The target is an MJ0042-type zinc finger domain-containing protein from Alphaproteobacteria.

Target sequence, possibly a single domain: MVQTWKTGPGEDHACPHCGAIYAVTIRRLPAKDRDDAPCVECGKELASWNSTSVPSFKLKTRADGRPA

Starting nanobody, numbered sequentially along the chain: EVQLQASGGGLVQAGGSLRLSCAASGRTSPNYIMAWFRQAPGKEREFVTAIRLRGGRTSYTDSVKGRFTISRDNAKNTVYLEMNSLKPEDTAVYYCATSPIAISVLALREEDFDYWGQGTQVTVSS

In silico complex, binder last:
Amino acid sequence: MVQTWKTGPGEDHACPHCGAIYAVTIRRLPAKDRDDAPCVECGKELASWNSTSVPSFKLKTRADGRPA
Amino acid sequence: EVQLQASGGGLVQAGGSLRLSCAASGRTSPNYIMAWFRQAPGKEREFVTAIRLRGGRTSYTDSVKGRFTISRDNAKNTVYLEMNSLKPEDTAVYYCATSPIAISVLALREEDFDYWGQGTQVTVSS
């Protein structure tokens, strides 16, 4: 069981591989979801979860520093 | 700067099948989520199905499970919706949508999607 992000709602999260910046919110599901999501810029793992509370990462700043 | 073109709609009798396509062009990414929504006359637009292009994980609204199948061809920047065992209540304009978002496919909302196609009409007669 792995959760690889620590950012709460309202905080930005940076991809540890390419530096793309995401706005983060938390969403609730009626049952646990076990999955991961890739960074939309570089494709490497951005986060993983196994929880009823899952992150939503919306691209804010691209890896090259330009706005999404 | 993604353009989406939905196609493949038409008129079909109940029990029939259709295959919709959504072709993406412009600033696409194999890491996006692609989704189908639909809007019946007089109703709000509702989520139908989605696929995360990397890895191919899918989700479906309950009313289409077992009847609809979403798939992707990443080389063509296209997703497909195979609709089988169609019912009159499936009558709607079907829209494809995409967004630079990293999220569970089970947690998607309409507001998550930045780019939308024009829609394609599906009409299922009795």

All structures and outcomes here are computed predictions, and none has been confirmed by experiment.

## Design 1: positions 99 and 114

S99→W + D114→Y, both in CDR3, ranks far worse than the starting nanobody. Binder S99 only grazes target K58, while D114 forms a salt bridge with it. Neither aromatic replacement holds a steady contact, and the bridge from binder R52 to target D35 also disappears. Lost charge pairing and added bulk could each be responsible. The starting nanobody remains the parent, the best design so far and the basis for the next.

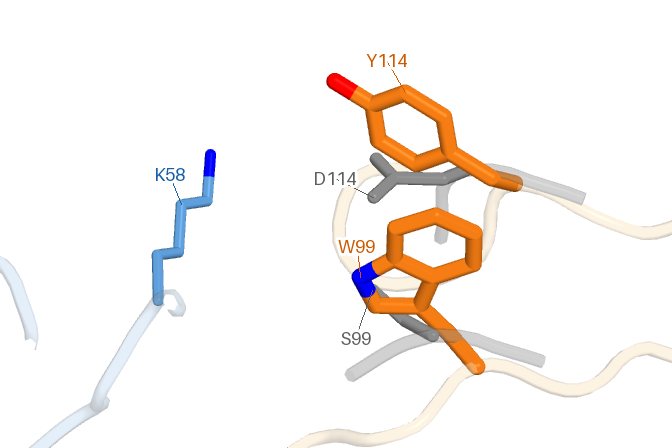
S99→W + D114→Y near target K58, with old side chains in gray, new ones in orange and target residues in blue. Dashes in these pictures mark polar contacts in a single prediction; the description keeps to bonds found in a majority of the models.

## Design 2: position 102

A102→R, in CDR3, gives a much poorer predicted binder. Binder A102 lies against target F57, and their backbones share a hydrogen bond. Arginine keeps both interactions and reaches target L46, but CDR1 residues S29 and N31 lose their contacts with target V40. A long, charged side chain probably fits badly in this hydrophobic spot.

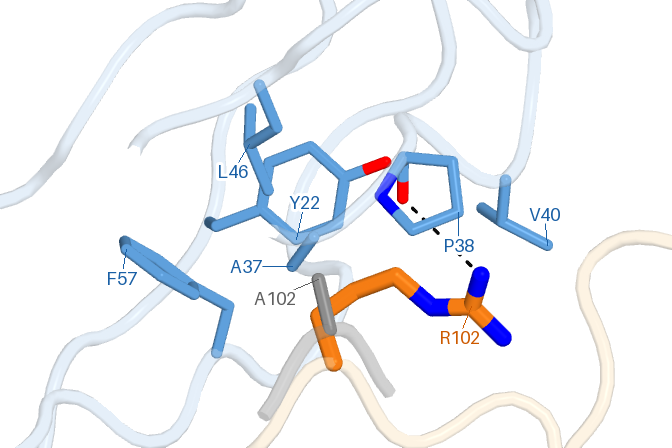
A102→R among target Y22, V40, L46 and F57.

## Design 3: position 52

With R52→K in CDR2, predicted binding is weaker. Binder R52 pairs with target D35 and rests on A37 and P38. Lysine preserves the salt bridge and adds a hydrogen bond to the target D36 backbone, but gives up the packing. Charge alone seems insufficient here, perhaps because arginine's flat guanidinium group also covers surface.

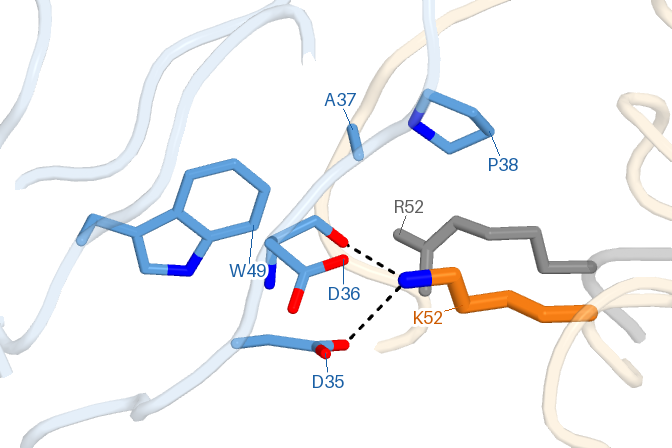
R52→K beside target D35, D36, A37 and P38.

## Design 4: position 101

The CDR3 substitution I101→Y ranks far below the parent. Tyrosine leans on target K58 just as isoleucine does, yet binder S29, N31 and Y32 all lose interactions with target V40. Isoleucine's size and shape may help seat CDR3 and CDR1 together on the target.

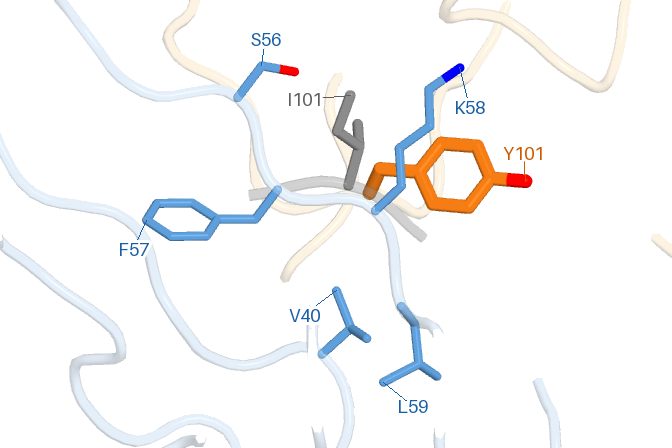
I101→Y with target V40, F57 and K58.

## Design 5: position 54

Predicted binding is much weaker with R54→T in CDR2. Binder R54 stretches across target P38 and G43, whereas threonine touches only P38. The position appears to need reach, positive charge or both, and a short neutral side chain supplies neither.

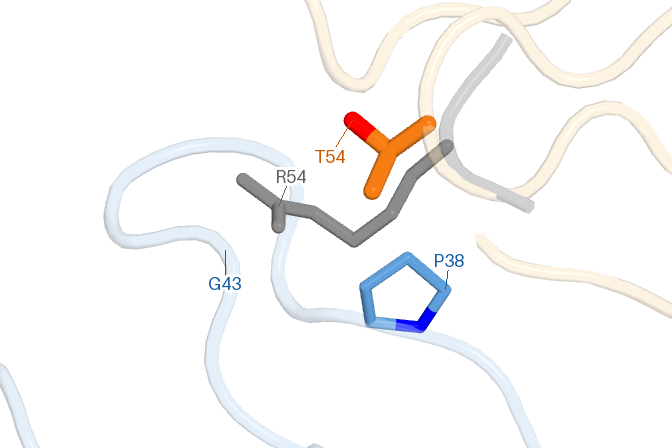
R54→T next to target P38 and G43.

## Design 6: positions 102 and 112

A102→S + D112→E, both in CDR3, is a far poorer predicted binder. In the parent, A102 sits on target F57 and D112 forms a salt bridge with target R27. The new complex is too uncertain for its contacts to be read. A hydroxyl in a hydrophobic spot and a lengthened acid are both possible causes.

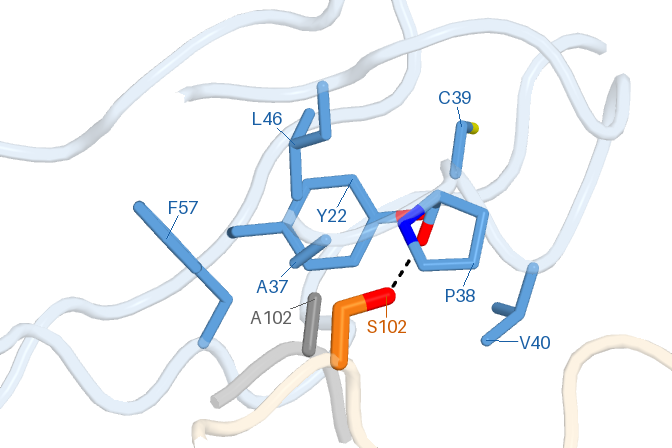
A102→S, with target residues including A37, L46 and F57.

## Design 7: positions 99 and 100

S99→A + P100→V, in CDR3, ranks better and becomes the new parent. Binder P100 rests on target L59 with a backbone hydrogen bond, while valine packs against target V40 instead. Alanine at 99 has no steady contact. Elsewhere, binder R52 gains a hydrogen bond to the target D36 backbone, and binder S29 loses its bond to V40. Hydrophobic contact between the valines is a plausible benefit, though neither substitution is tested alone.

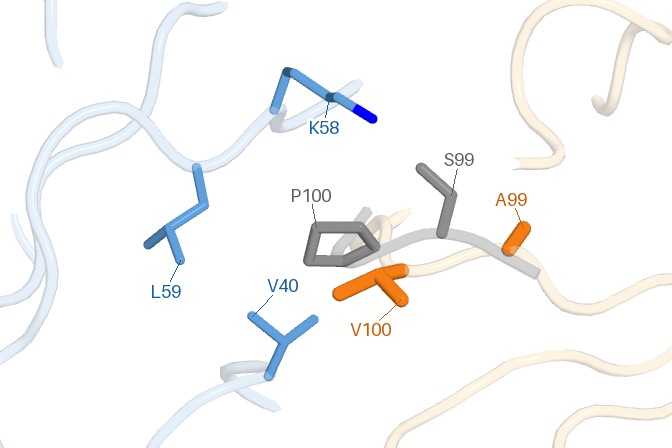
S99→A + P100→V near target V40, K58 and L59.

## Design 8: positions 102 and 103

A102→V + I103→Q, in CDR3, ranks far worse than the new parent. Valine retains the interactions with target F57 and also touches Y22, A37 and L46. Binder I103 lies against target R27 and S56, and glutamine hydrogen-bonds to both but no longer packs on R27. Added contacts need not mean a better fit: crowding at 102 or lost hydrophobic surface at 103 may outweigh them.

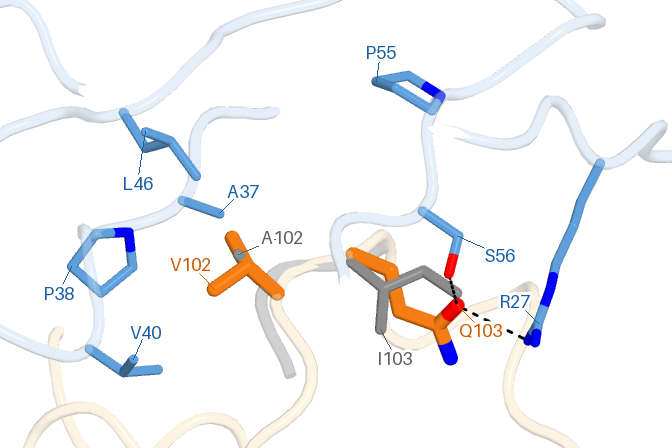
A102→V + I103→Q among target R27, A37, L46 and S56.

## Design 9: positions 32 and 104

Y32→L in CDR1 + S104→Y in CDR3 makes predicted binding much weaker. The parent's Y32 only brushes target V40, while its S104 hydrogen-bonds to target D33 and nestles against W49. No reliable binding geometry emerges for the variant. Tyrosine may be too large for the serine's place, but this pair cannot separate the two effects.

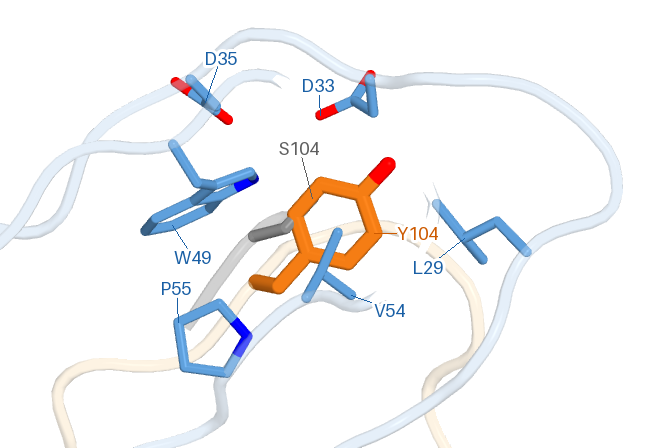
S104→Y, with target residues including D33, W49 and V54.

## Design 10: position 31

N31→I, in CDR1, yields a far poorer predicted binder. Binder N31 touches target V40, but isoleucine finds no stable contact. Binder P30 now meets V40, while V100 loses it and R52 comes away from target A37 and P38. Asparagine's shape and polar amide may help hold the loop in position.

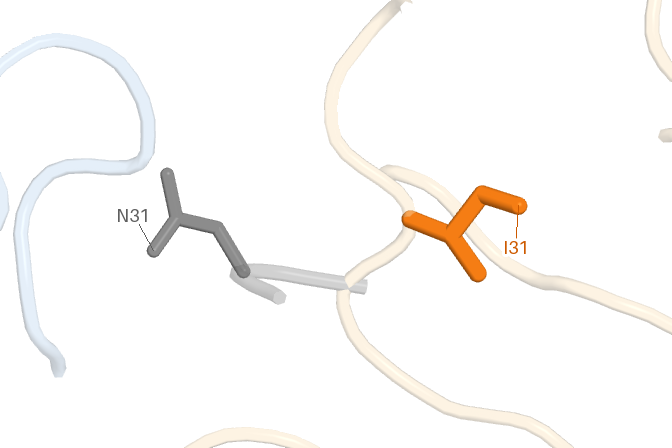
N31→I, with the parent laid onto the new pose and no target residue near enough to draw.

## Design 11: positions 57 and 106

R57→L in CDR2 + L106→P in CDR3 ranks much worse. Binder R57 forms salt bridges with target D33 and D35, which leucine cannot replace. Proline scarcely reaches target L29 and D33, where L106 sits snugly. Binder R52 also loses its bridge to D35. Removing a positive charge beside these acids is a likely cost, as is proline's short, rigid ring.

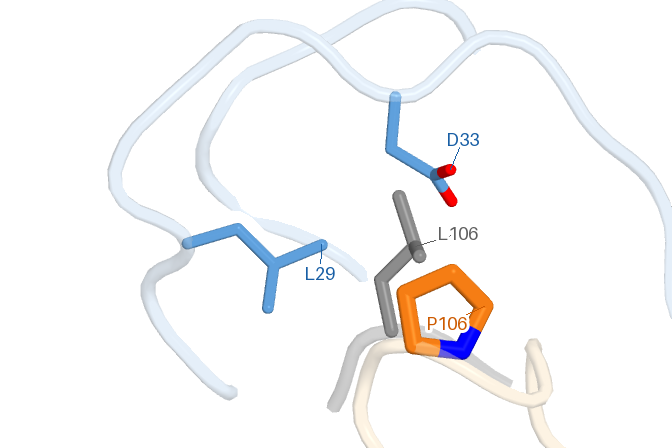
L106→P beside target L29 and D33.

## Design 12: position 32

Y32→L by itself is a poorer predicted binder than the parent. The tyrosine's light contact with target V40 disappears, and binder R52 leaves target A37. The ring may support the neighboring loops more than its slight contact implies. The drop is smaller than in design 9, suggesting that S104→Y adds to the damage there.

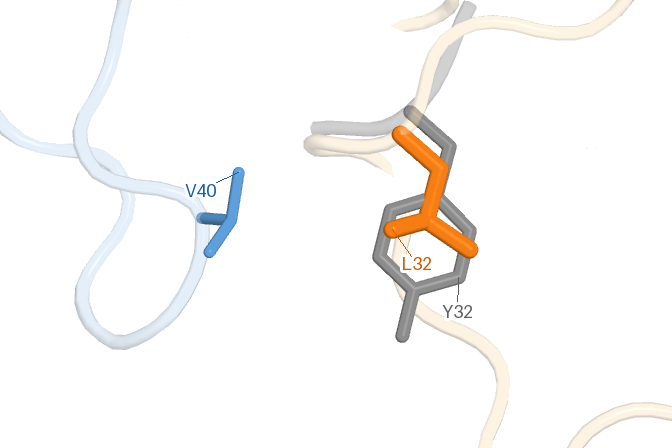
Y32→L near target V40.

## Design 13: position 31

Predicted binding is weaker with N31→S. Like isoleucine, serine fails to keep the contact with target V40. Binder R54 gains a hydrogen bond to the target G43 backbone, while R52 loses touch with target A37. A small polar residue costs less than a branched hydrophobic one, but asparagine seems to fit best.

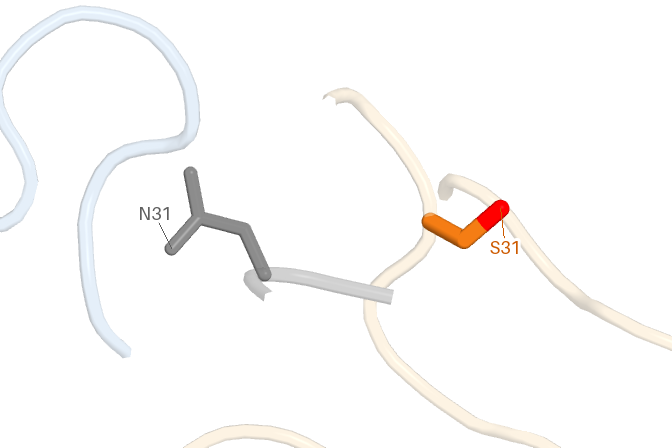
N31→S, with the parent superimposed on the new pose and no target residue close enough to show.

## Design 14: position 101

I101→T ranks far worse. In this parent, I101 lightly touches target R27, V40, S56 and F57. Threonine settles on F57, and binder E111 gains a salt bridge with target R27, but binder R52 loses D35 and V100 loses V40 on the target. Since both a larger and a smaller replacement fare badly, isoleucine probably acts as a hydrophobic spacer of suitable size.

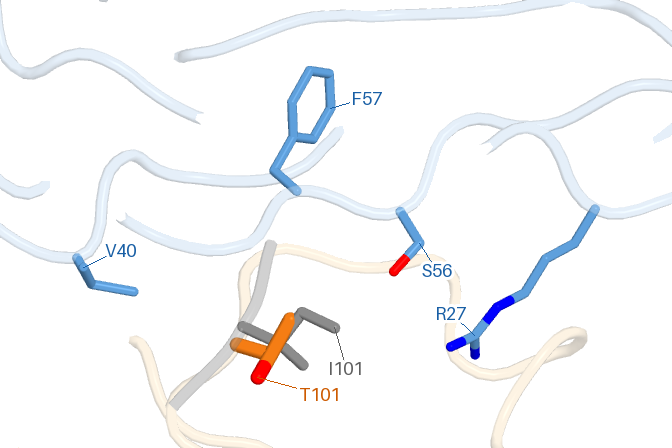
I101→T among target R27, V40, S56 and F57.

## Design 15: position 108

L108→W, in CDR3, is a much poorer predicted binder. Both side chains only skim target R27, so the local contacts do not explain the result. Farther away, binder R52 separates from target A37 and binder V100 from target V40, hinting that the bulky ring disturbs the loop's placement.

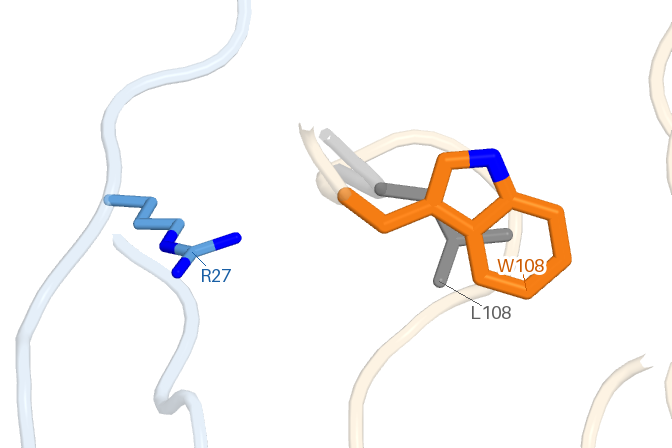
L108→W near target R27.

## Design 16: position 106

L106→F leaves predicted binding about the same, and the parent is retained. Phenylalanine lies against target L29 and D33 as leucine does. This CDR3 site appears to accept either sizeable hydrophobic side chain, with no advantage from the ring.

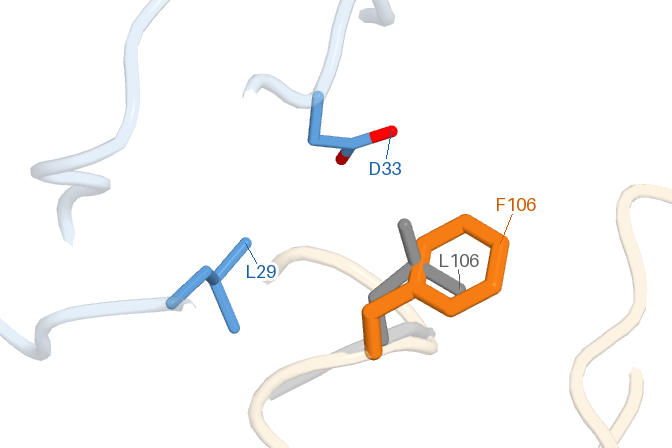
L106→F against target L29 and D33.

## Design 17: position 54

With R54→K, predicted binding is stronger, and this design becomes the parent. Lysine keeps arginine's contact with target P38 and adds a hydrogen bond to the target G43 backbone, although binder R52 loses its contact with target A37. Unlike threonine, lysine retains length and positive charge, and its amine may suit the backbone carbonyl in this target loop better than a guanidinium does.

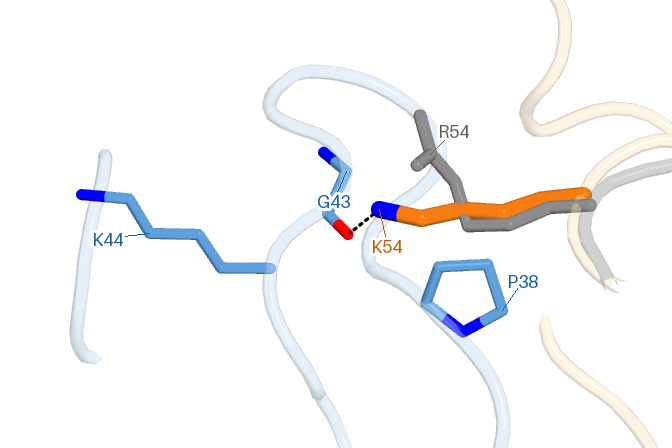
R54→K beside target P38, G43 and K44.

## Design 18: positions 57 and 103

R57→I in CDR2 + I103→V in CDR3 ranks far below the parent. Binder R57 forms a salt bridge with target D35, which isoleucine hardly touches. Valine preserves the contacts with target R27 and S56, while binder K54 loses target P38. The missing charge is the likelier cause, echoing design 11, but position 57 is never changed alone.

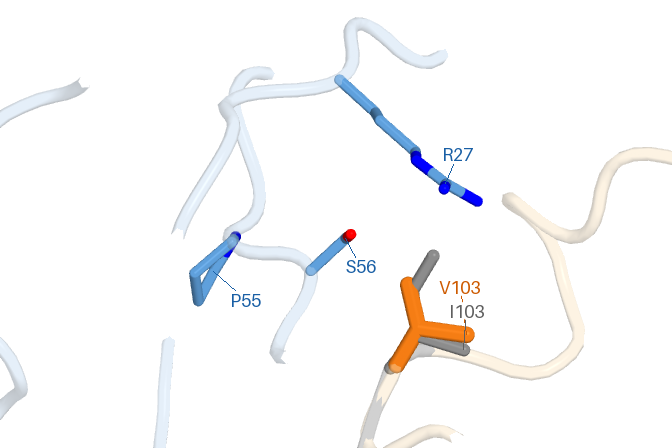
I103→V near target R27, P55 and S56.

## What the predictions favor

The best design overall is design 17, which carries S99→A + P100→V + R54→K and ranks better than the starting nanobody.

Its sequence: EVQLQASGGGLVQAGGSLRLSCAASGRTSPNYIMAWFRQAPGKEREFVTAIRLKGGRTSYTDSVKGRFTISRDNAKNTVYLEMNSLKPEDTAVYYCATAVIAISVLALREEDFDYWGQGTQVTVSS

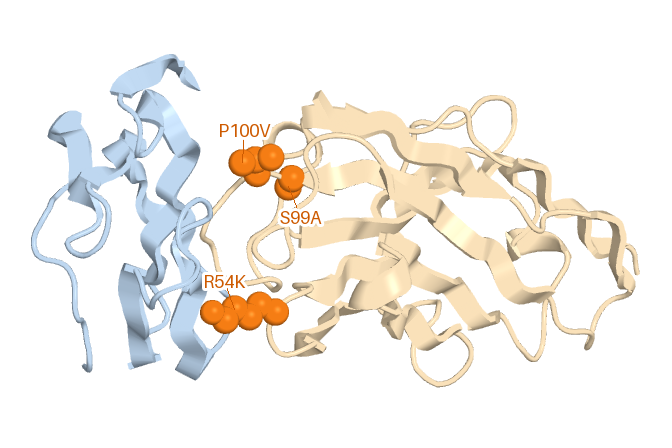
The whole final complex, with the target in pale blue, the binder in pale orange and the changed side chains as orange spheres.

The predictions favor long, positive side chains in CDR2. Binder R52 and R57 pair with target D35, and K54 reaches over target P38 to the G43 backbone. Arginine and lysine are not interchangeable: arginine is preferred at 52 and lysine at 54.

Along the target strand from S56 to K58, they favor a closely fitted CDR3, with isoleucine at 101 and 103 and a small alanine at 102, whose backbone bonds to target F57. Binder V100, introduced together with A99, joins N31 and Y32 around target V40. Position 104 appears to suit a small polar residue near target D33 and W49, while 106 accepts leucine or phenylalanine against target L29. Binder D112 and D114 complement target R27 and K58, though their roles are tested only in paired substitutions.

The predictions argue against extra bulk at binder positions 101, 102 and 108, shorter side chains at 54 and 101, replacing N31 or Y32, and probably removing the charges that form salt bridges. A new local contact is a poor guide when the rest of the interface loosens around it.